Sequence changes in a minibinder against an Actinoplanes glycosyltransferase

The target was a glycosyltransferase family 2 protein from Actinoplanes, possibly a single domain of it.

Target sequence: MLISVVVPVYNEEHFLRACLDAILRQHEPVHEIVVVDNGSDDATPRILDEYAGRVTILHEPRRGVQHARNRGLDAATGDVLGRIDADTR

Starting binder sequence: RVYIHVYEDEGRIIVDVFGSEEAAEAFAREEDLPPAVAFIDGLEQLFEIFRLVREGRIRSFEEFVEELRRRAAAGEIELHGEPIPYEEWRRR

Structure prediction before any mutation:
């Protein structure tokens, strides 16, 4: 089975790097990482650009974690979907 | 410590991670999902279970749930409620 990690994010410029780095440092990399920016207006989009090529970046302008989660789940291709908030350590 | 809500829908195992048991339970009520929450020591432990999936040692939702139960019986995690397929939950 393939594993997708979905990371909805809204204005998490302080935690986002730590979150993504922790996921990328796992000994067995997941199939894909899908990050959904829920209309951030802080440094979050610029930080996400640093990870282009290593994660899939999507945008969901409708505010609400459920909208970002659903956007990510719909785009994910894995058989196991792990949704992890960007402020989880 | 994190809390995970686990269910199966349309052939996919879905794991949502929360910072509190209350948040996980509220999510399950709001989405009309099975009330099942596991308490784990962090994302590292979740990714250990994901490694078993990658290695082909967990090949189904039932085997995923069995792994959670084995770890709970060993005192490594706490498992509150029973993770079940969404179709089974709807029939209740």
């Amino acid at each position: 089975m393939l594993i997708s990690v979905v990371v909805p994010v809204y204005n998490e410029e302080h935690f986002l790097r730590a979150c993504l780095d922790a996921i990328l440092r796992q000994h067995e990399p997941v199939h894909e990482i899908v990050v959904v920016d829920n209309g951030s207006d802080d440094a979050t989009p610029r930080i996400l650009d640093e990870y282009a090529g290593r994660v899939t970046i999507l945008h969901e302008p409708r505010r609400g974690v459920q909208h970002a989660r659903n956007r990510g789940l719909d785009a994910a291709t894995g058989d196991v979907l792990g949704r992890i908030d960007a402020d989880t350590r | 410590r994190v809390y995970i809500h686990v269910y199966e829908d349309e052939g996919r195992i879905i794991v949502d991670v929360f910072g509190s048991e209350e948040a996980a339970e509220a999510f399950a009520r709001e989405e009309d999902l099975p009330p099942a929450v596991a308490f784990i020591d962090g994302l590292e432990q979740l990714f250990e279970i994901f490694r078993l999936v990658r290695e082909g040692r967990i090949r189904s939702f039932e085997e995923f749930v069995e792994e959670l139960r084995r770890r709970a019986a060993a005192g490594e995690i706490e498992l509150h409620g029973e993770p079940i397929p969404y179709e089974e939950w709807r029939r209740r």

All structures and effects of sequence changes were predicted computationally, not measured.

The first design changed binder aspartate 9 to tyrosine and arginine 29 to glutamate. It was predicted to bind more tightly than the starting sequence, and it became the parent. Neither position held a steady target contact before or after, so any benefit was probably indirect. Nearby, binder Arg12 gained contacts with target Leu73 and Ala76, and binder Tyr7 moved its hydrogen bond from target Arg69 to Arg83.

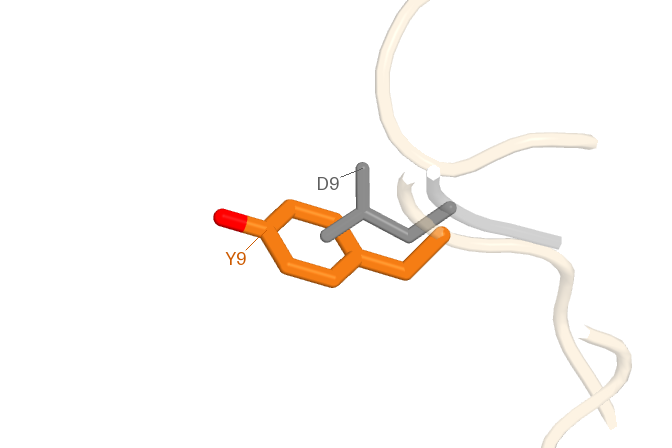
Aspartate 9 to tyrosine, with no target residue close enough to draw; close-ups show old side chains in gray, new ones in orange and target residues in blue. Each close-up shows one of several predicted models, with close polar atoms joined by dashes; some don't hold up in repeat predictions, and the text doesn't count them.

Changing phenylalanine 47 to leucine and phenylalanine 50 to leucine gave a much weaker predicted binder than the parent. On the binder's second helix, Phe47 had rested against target Val5, Ile23, Val30 and Ile84, and Phe50 against Ile3 and Val80. Leu47 reached only target Gln26, and Leu50 only Ile3. The smaller side chains probably left this hydrophobic surface underfilled.

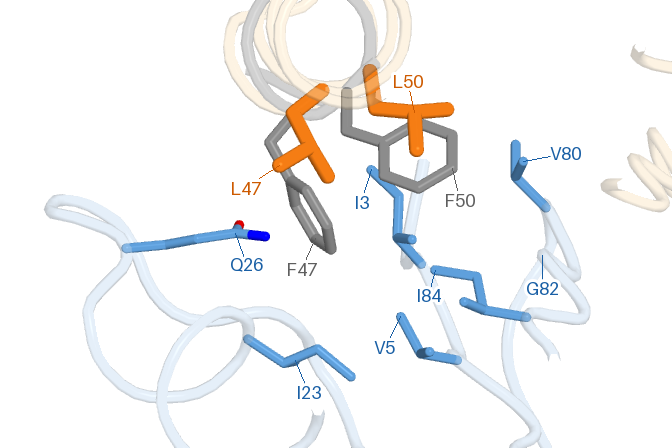
Phenylalanines 47 and 50 to leucine, with target Ile3, Val5, Ile23, Gln26, Val80 and Ile84.

Changing arginine 12 to asparagine lowered predicted affinity. From the binder's second strand, Arg12 had hydrogen-bonded to the backbone of target Leu73 and Ala76. Asn12 bonded to the target's Asp79 backbone instead and still touched Leu81, but it seemed too short to reach the former partners.

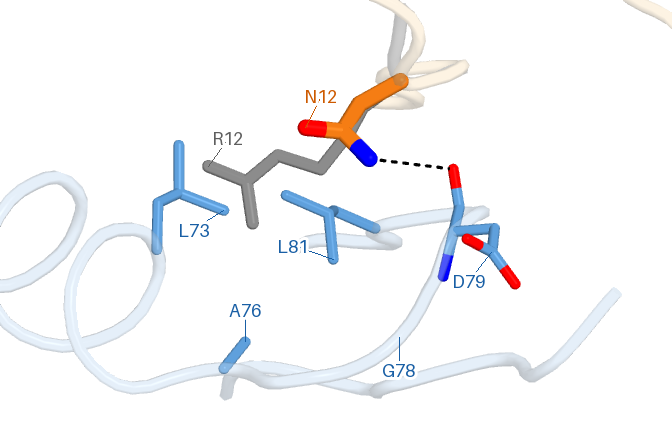
Arginine 12 to asparagine, with target Leu73, Ala76, Asp79 and Leu81.

Following the changes of arginine 12 to alanine and phenylalanine 47 to leucine, the modelled complex was much less stable. Ala12, which cannot form side-chain hydrogen bonds, retained only target Leu81, and Leu47 again met only target Gln26. Two separate patches were weakened, so the loss could not be assigned to either one.

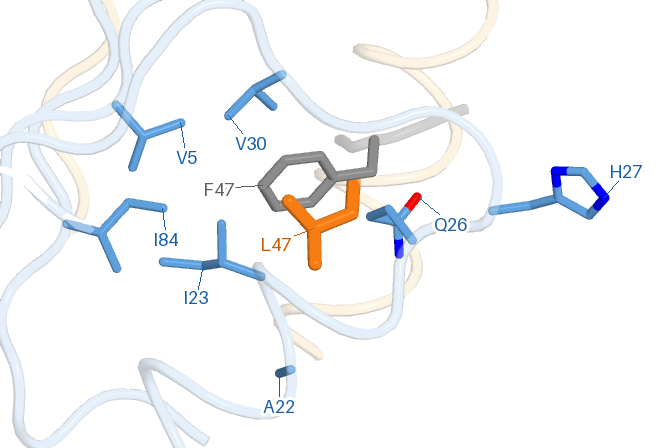
Phenylalanine 47 to leucine, with target Val5, Ile23, Gln26, Val30 and Ile84.

The next design changed leucine 43 to aspartate, glutamate 44 to threonine and phenylalanine 47 to histidine. Its predicted binding was about level with that of the parent, which was retained. Leu43 had touched target Ile84, Thr88 and Arg89, whereas Asp43 only grazed Arg89, and Thr44 and His47 had no steady partners. The binder shifted position, and its Asp16 regained a salt bridge with target Arg69. Such rearrangement may have compensated, although the contacts did not fully explain the tolerance.

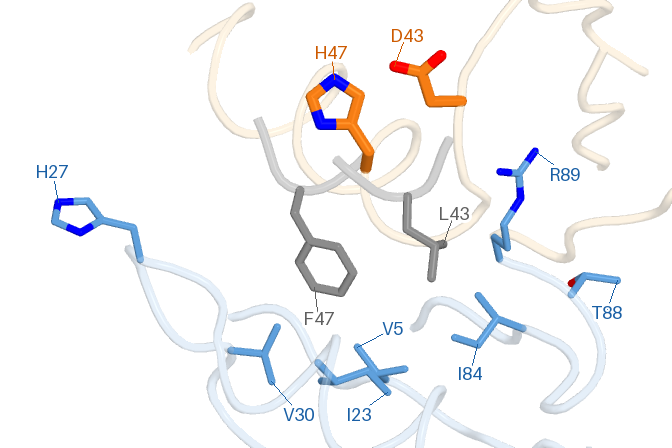
Phenylalanine 47 to histidine and leucine 43 to aspartate, with target Val5, Ile23, Val30, Ile84, Thr88 and Arg89.

For predicted binding, changing phenylalanine 27 to serine, leucine 43 to glutamate and phenylalanine 50 to tyrosine was very harmful. Ser27, in the binder's first helix, replaced packing against target Arg69 with a hydrogen bond. Glu43 lost steady contact, Tyr50 kept target Ile3 but not Val80, and binder Phe47 left target Val5 and Ile84. One new polar bond apparently could not offset so much lost packing.

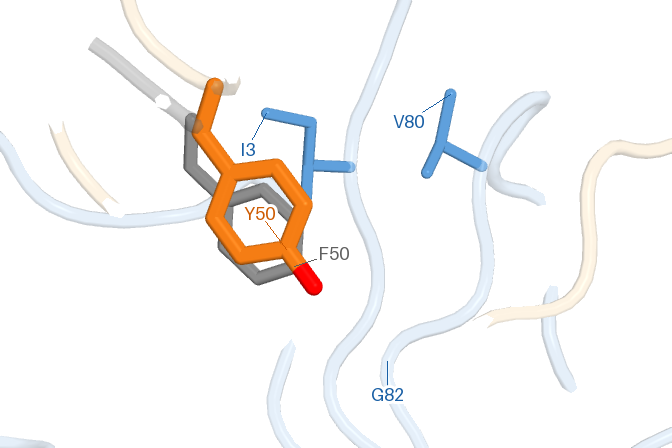
Phenylalanine 50 to tyrosine, with target Ile3, Val80 and Gly82.

Taken alone, the glycine 19 to serine variant was expected to bind about as tightly as the parent, and it was not adopted. In a binder loop where glycine had made no steady contact, serine hydrogen-bonded to target Asp87. Such a bond may gain little over the bonds to water that it replaces.

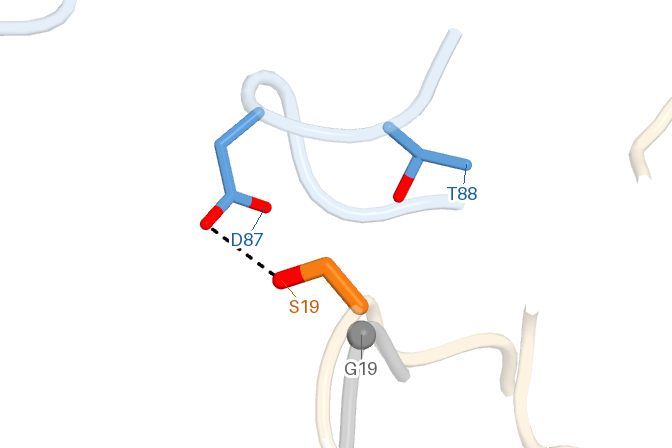
Glycine 19 to serine, with target Asp87 and Thr88.

The binder with glycine 11 to leucine, phenylalanine 18 to glycine and phenylalanine 50 to arginine was predicted to be far weaker. It could not be placed reliably on the target, so its contacts were unknown. Plausible causes included crowding in the loop where Gly11 had skimmed target Asp79, loss of the Phe18 ring from target Arg69, and a charge facing hydrophobic target Ile3 and Val80.

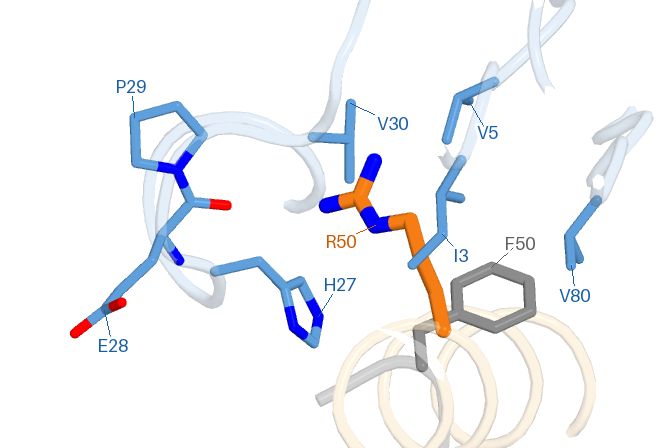
Phenylalanine 50 to arginine, laid onto the parent's pose, with target Ile3, Val5, Val30 and Val80.

Changing isoleucine 13 to methionine reduced predicted affinity. Met13 kept the backbone hydrogen bonds to target Asp79 and Leu81 and still touched Val80, but it lost target Met1. Isoleucine's branch near the backbone favors strands and may also have fitted this spot better.

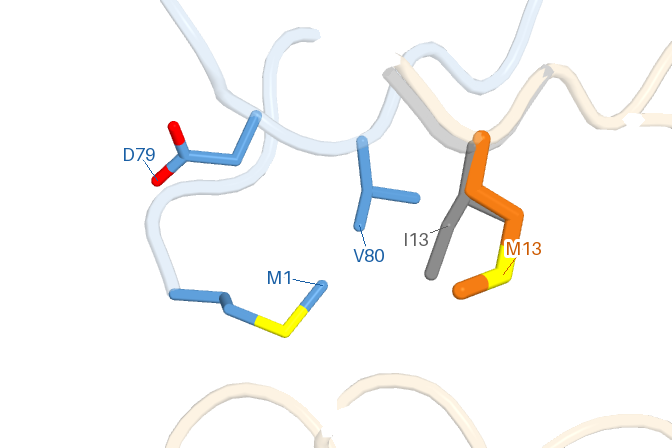
Isoleucine 13 to methionine, with target Met1, Asp79 and Val80.

After the changes of valine 2 to isoleucine, glycine 19 to serine and glutamate 87 to arginine, the modelled complex was more stable, and this design became the parent. Ser19 bonded to and rested against target Asp87, while binder Val17 extended the strand pairing to target Asp85. Ile2, like valine, only brushed target Thr88, and binder Arg87 had no steady partner. Since serine alone had been neutral, the gain presumably involved the other changes.

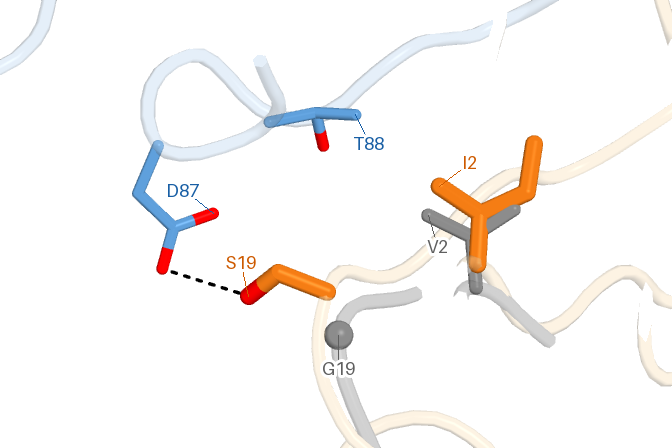
Glycine 19 to serine and valine 2 to isoleucine, with target Asp87 and Thr88.

A design with arginine 12 to histidine, aspartate 16 to asparagine and arginine 51 to asparagine was set against this parent, and its predicted binding was inferior. His12 lost the bonds to the backbone of target Leu73 and Ala76. Asn16 reduced a salt bridge with target Arg83 to a hydrogen bond, and Asn51 reduced one with target Glu28 to simple contact. Any of these lost charges could have mattered.

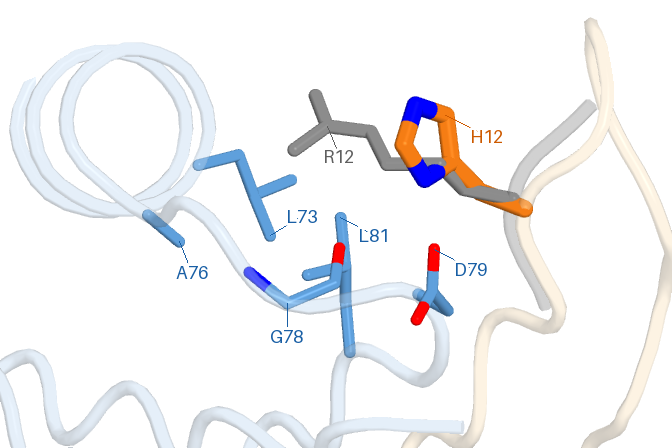
Arginine 12 to histidine, with target Leu73, Ala76, Asp79 and Leu81.

Changing tyrosine 7 to tryptophan and phenylalanine 47 to isoleucine was detrimental to predicted binding. In the binder's first strand, Trp7 lacked tyrosine's hydroxyl and lost the hydrogen bond to target Arg83. Ile47 made only slight contact with target Gln26, leaving Ile23, Val30 and Ile84. Like leucine, it seemed a poor substitute for the ring.

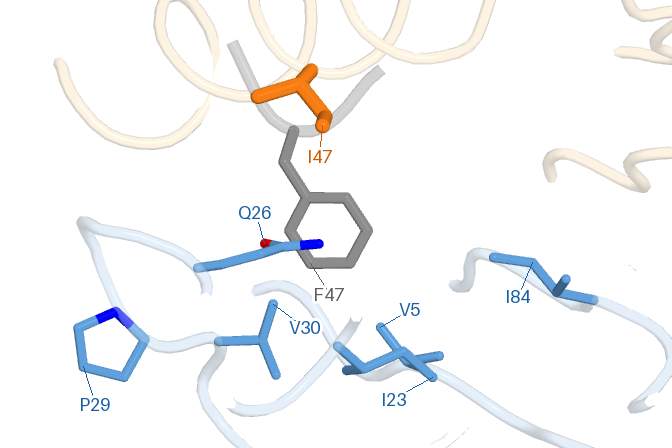
Phenylalanine 47 to isoleucine, with target Ile23, Gln26, Val30 and Ile84.

The variant with isoleucine 14 to tyrosine, leucine 43 to phenylalanine and arginine 92 to asparagine was predicted to bind less tightly than the parent. Tyr14 still lay against target Leu81, Phe43 added target Ala22 and Ile23, and Asn92 gave up a marginal contact with target Asn70. However, binder Val17 lost its pairing with target Asp85, and binder Arg12 exchanged its bond to target Leu73 for one to Gly78. The bulkier side chains may have disturbed the strand's seating.

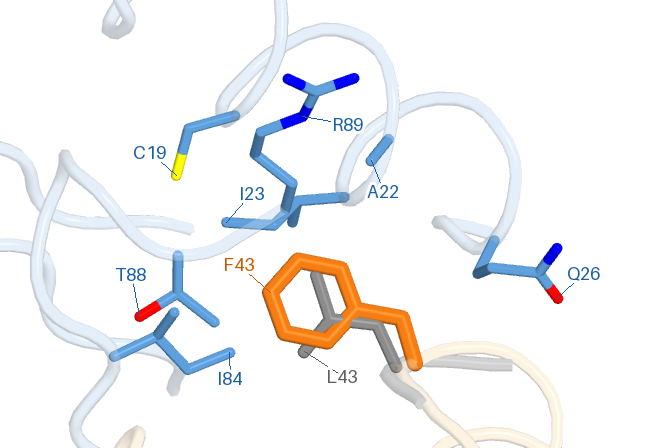
Leucine 43 to phenylalanine, with target Ala22, Ile23, Ile84, Thr88 and Arg89.

The binder with aspartate 41 to methionine was a stronger predicted hit and became the parent. Neither side chain, on the binder's third strand, steadily touched the target. Binder Arg12 regained packing against target Leu73, while binder Leu43 lost target Ile84 and Arg89. These contacts did not explain the gain, which may have arisen within the binder's fold.

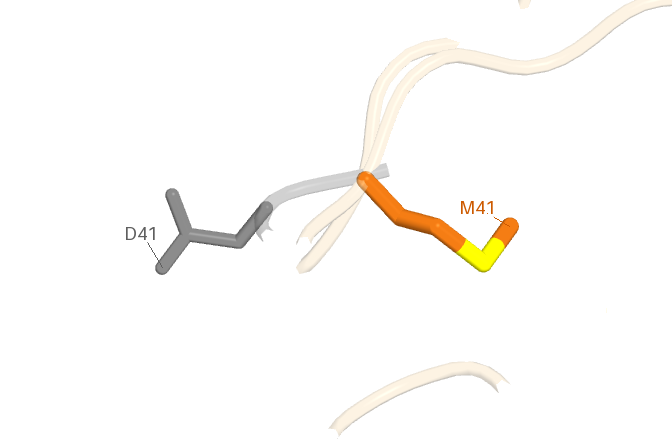
Aspartate 41 to methionine, with no target residue close enough to draw.

Changing isoleucine 14 to threonine, leucine 43 to phenylalanine and isoleucine 58 to leucine lowered predicted affinity. The smaller, polar Thr14 nearly lost target Leu81, and binder Tyr9 and Arg12 stopped resting against target Leu73. Phe43 again reached target Ala22 and Ile23, while Leu58 stayed marginal at target Met1. Extra packing at position 43 apparently did not outweigh the losses around the strands.

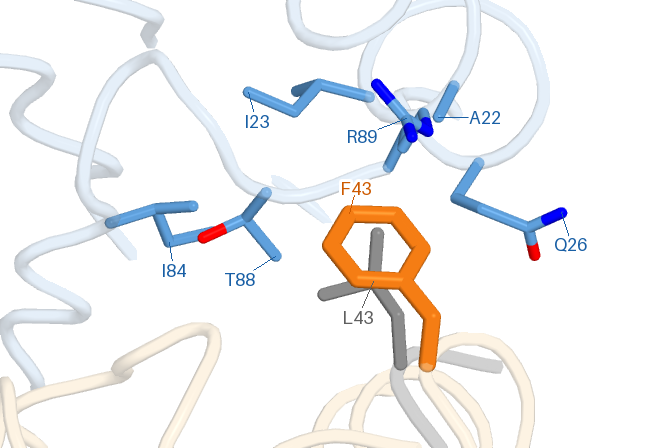
Leucine 43 to phenylalanine, with target Ala22, Ile23, Ile84 and Thr88.

Following the changes of isoleucine 13 to leucine and phenylalanine 64 to tyrosine, the modelled complex was less stable. Leu13 kept its backbone bonds but lost target Met1, as methionine had. Tyr64, in the binder's third helix, lost a slight contact with target Val80. The result was consistent with a preference for isoleucine at position 13, without isolating it.

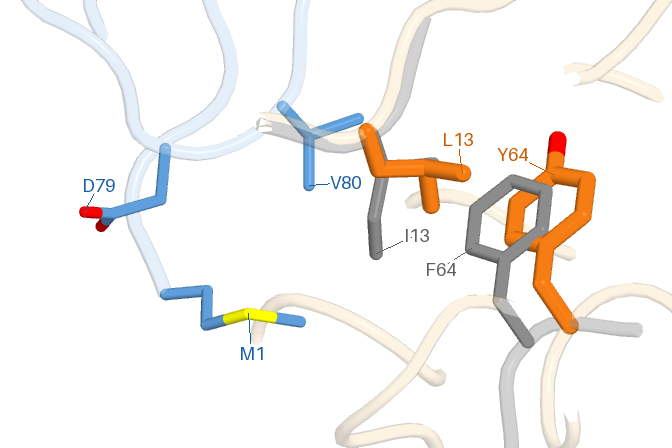
Isoleucine 13 to leucine and phenylalanine 64 to tyrosine, with target Met1, Asp79 and Val80.

The best design was the one that added methionine 41, also carrying Ile2, Tyr9, Ser19, Glu29 and Arg87. Its interface was modelled with confidence, and it was predicted to bind far better than the starting sequence.

Final binder sequence: RIYIHVYEYEGRIIVDVFSSEEAAEAFAEEEDLPPAVAFIMGLEQLFEIFRLVREGRIRSFEEFVEELRRRAAAGEIELHGEPIPYREWRRR

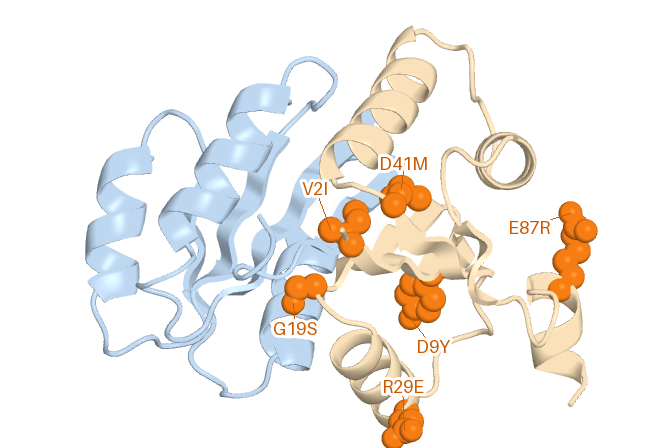
The final complex, with the target pale blue, the binder pale orange and side chains that differ from the start as orange spheres.

Overall, the predictions favored a binder strand whose Ile13, Val15 and Val17 backbones paired with the target between Asp79 and Asp85. Single changes supported a long hydrogen-bond donor at position 12, where arginine reached the backbone of target Leu73 and Ala76, and isoleucine at position 13, against target Met1 and Val80. Combined changes suggested keeping binder Tyr7 and Asp16 as polar partners for target Arg83, Ile14 against target Leu81, and Phe18 and Phe27 against target Arg69.

On the binder's second helix, the predictions favored Phe47 and Phe50 over the hydrophobic surface around target Ile3, Val5, Ile23, Val30 and Ile84, although one shifted design tolerated polar residues at 43 and 47. They argued against shorter side chains at 12, aliphatic replacements for the two rings, polar groups at 50 and extra bulk at 43, the last three tested only in combinations. The predicted gains came from preserving this core while changing its periphery.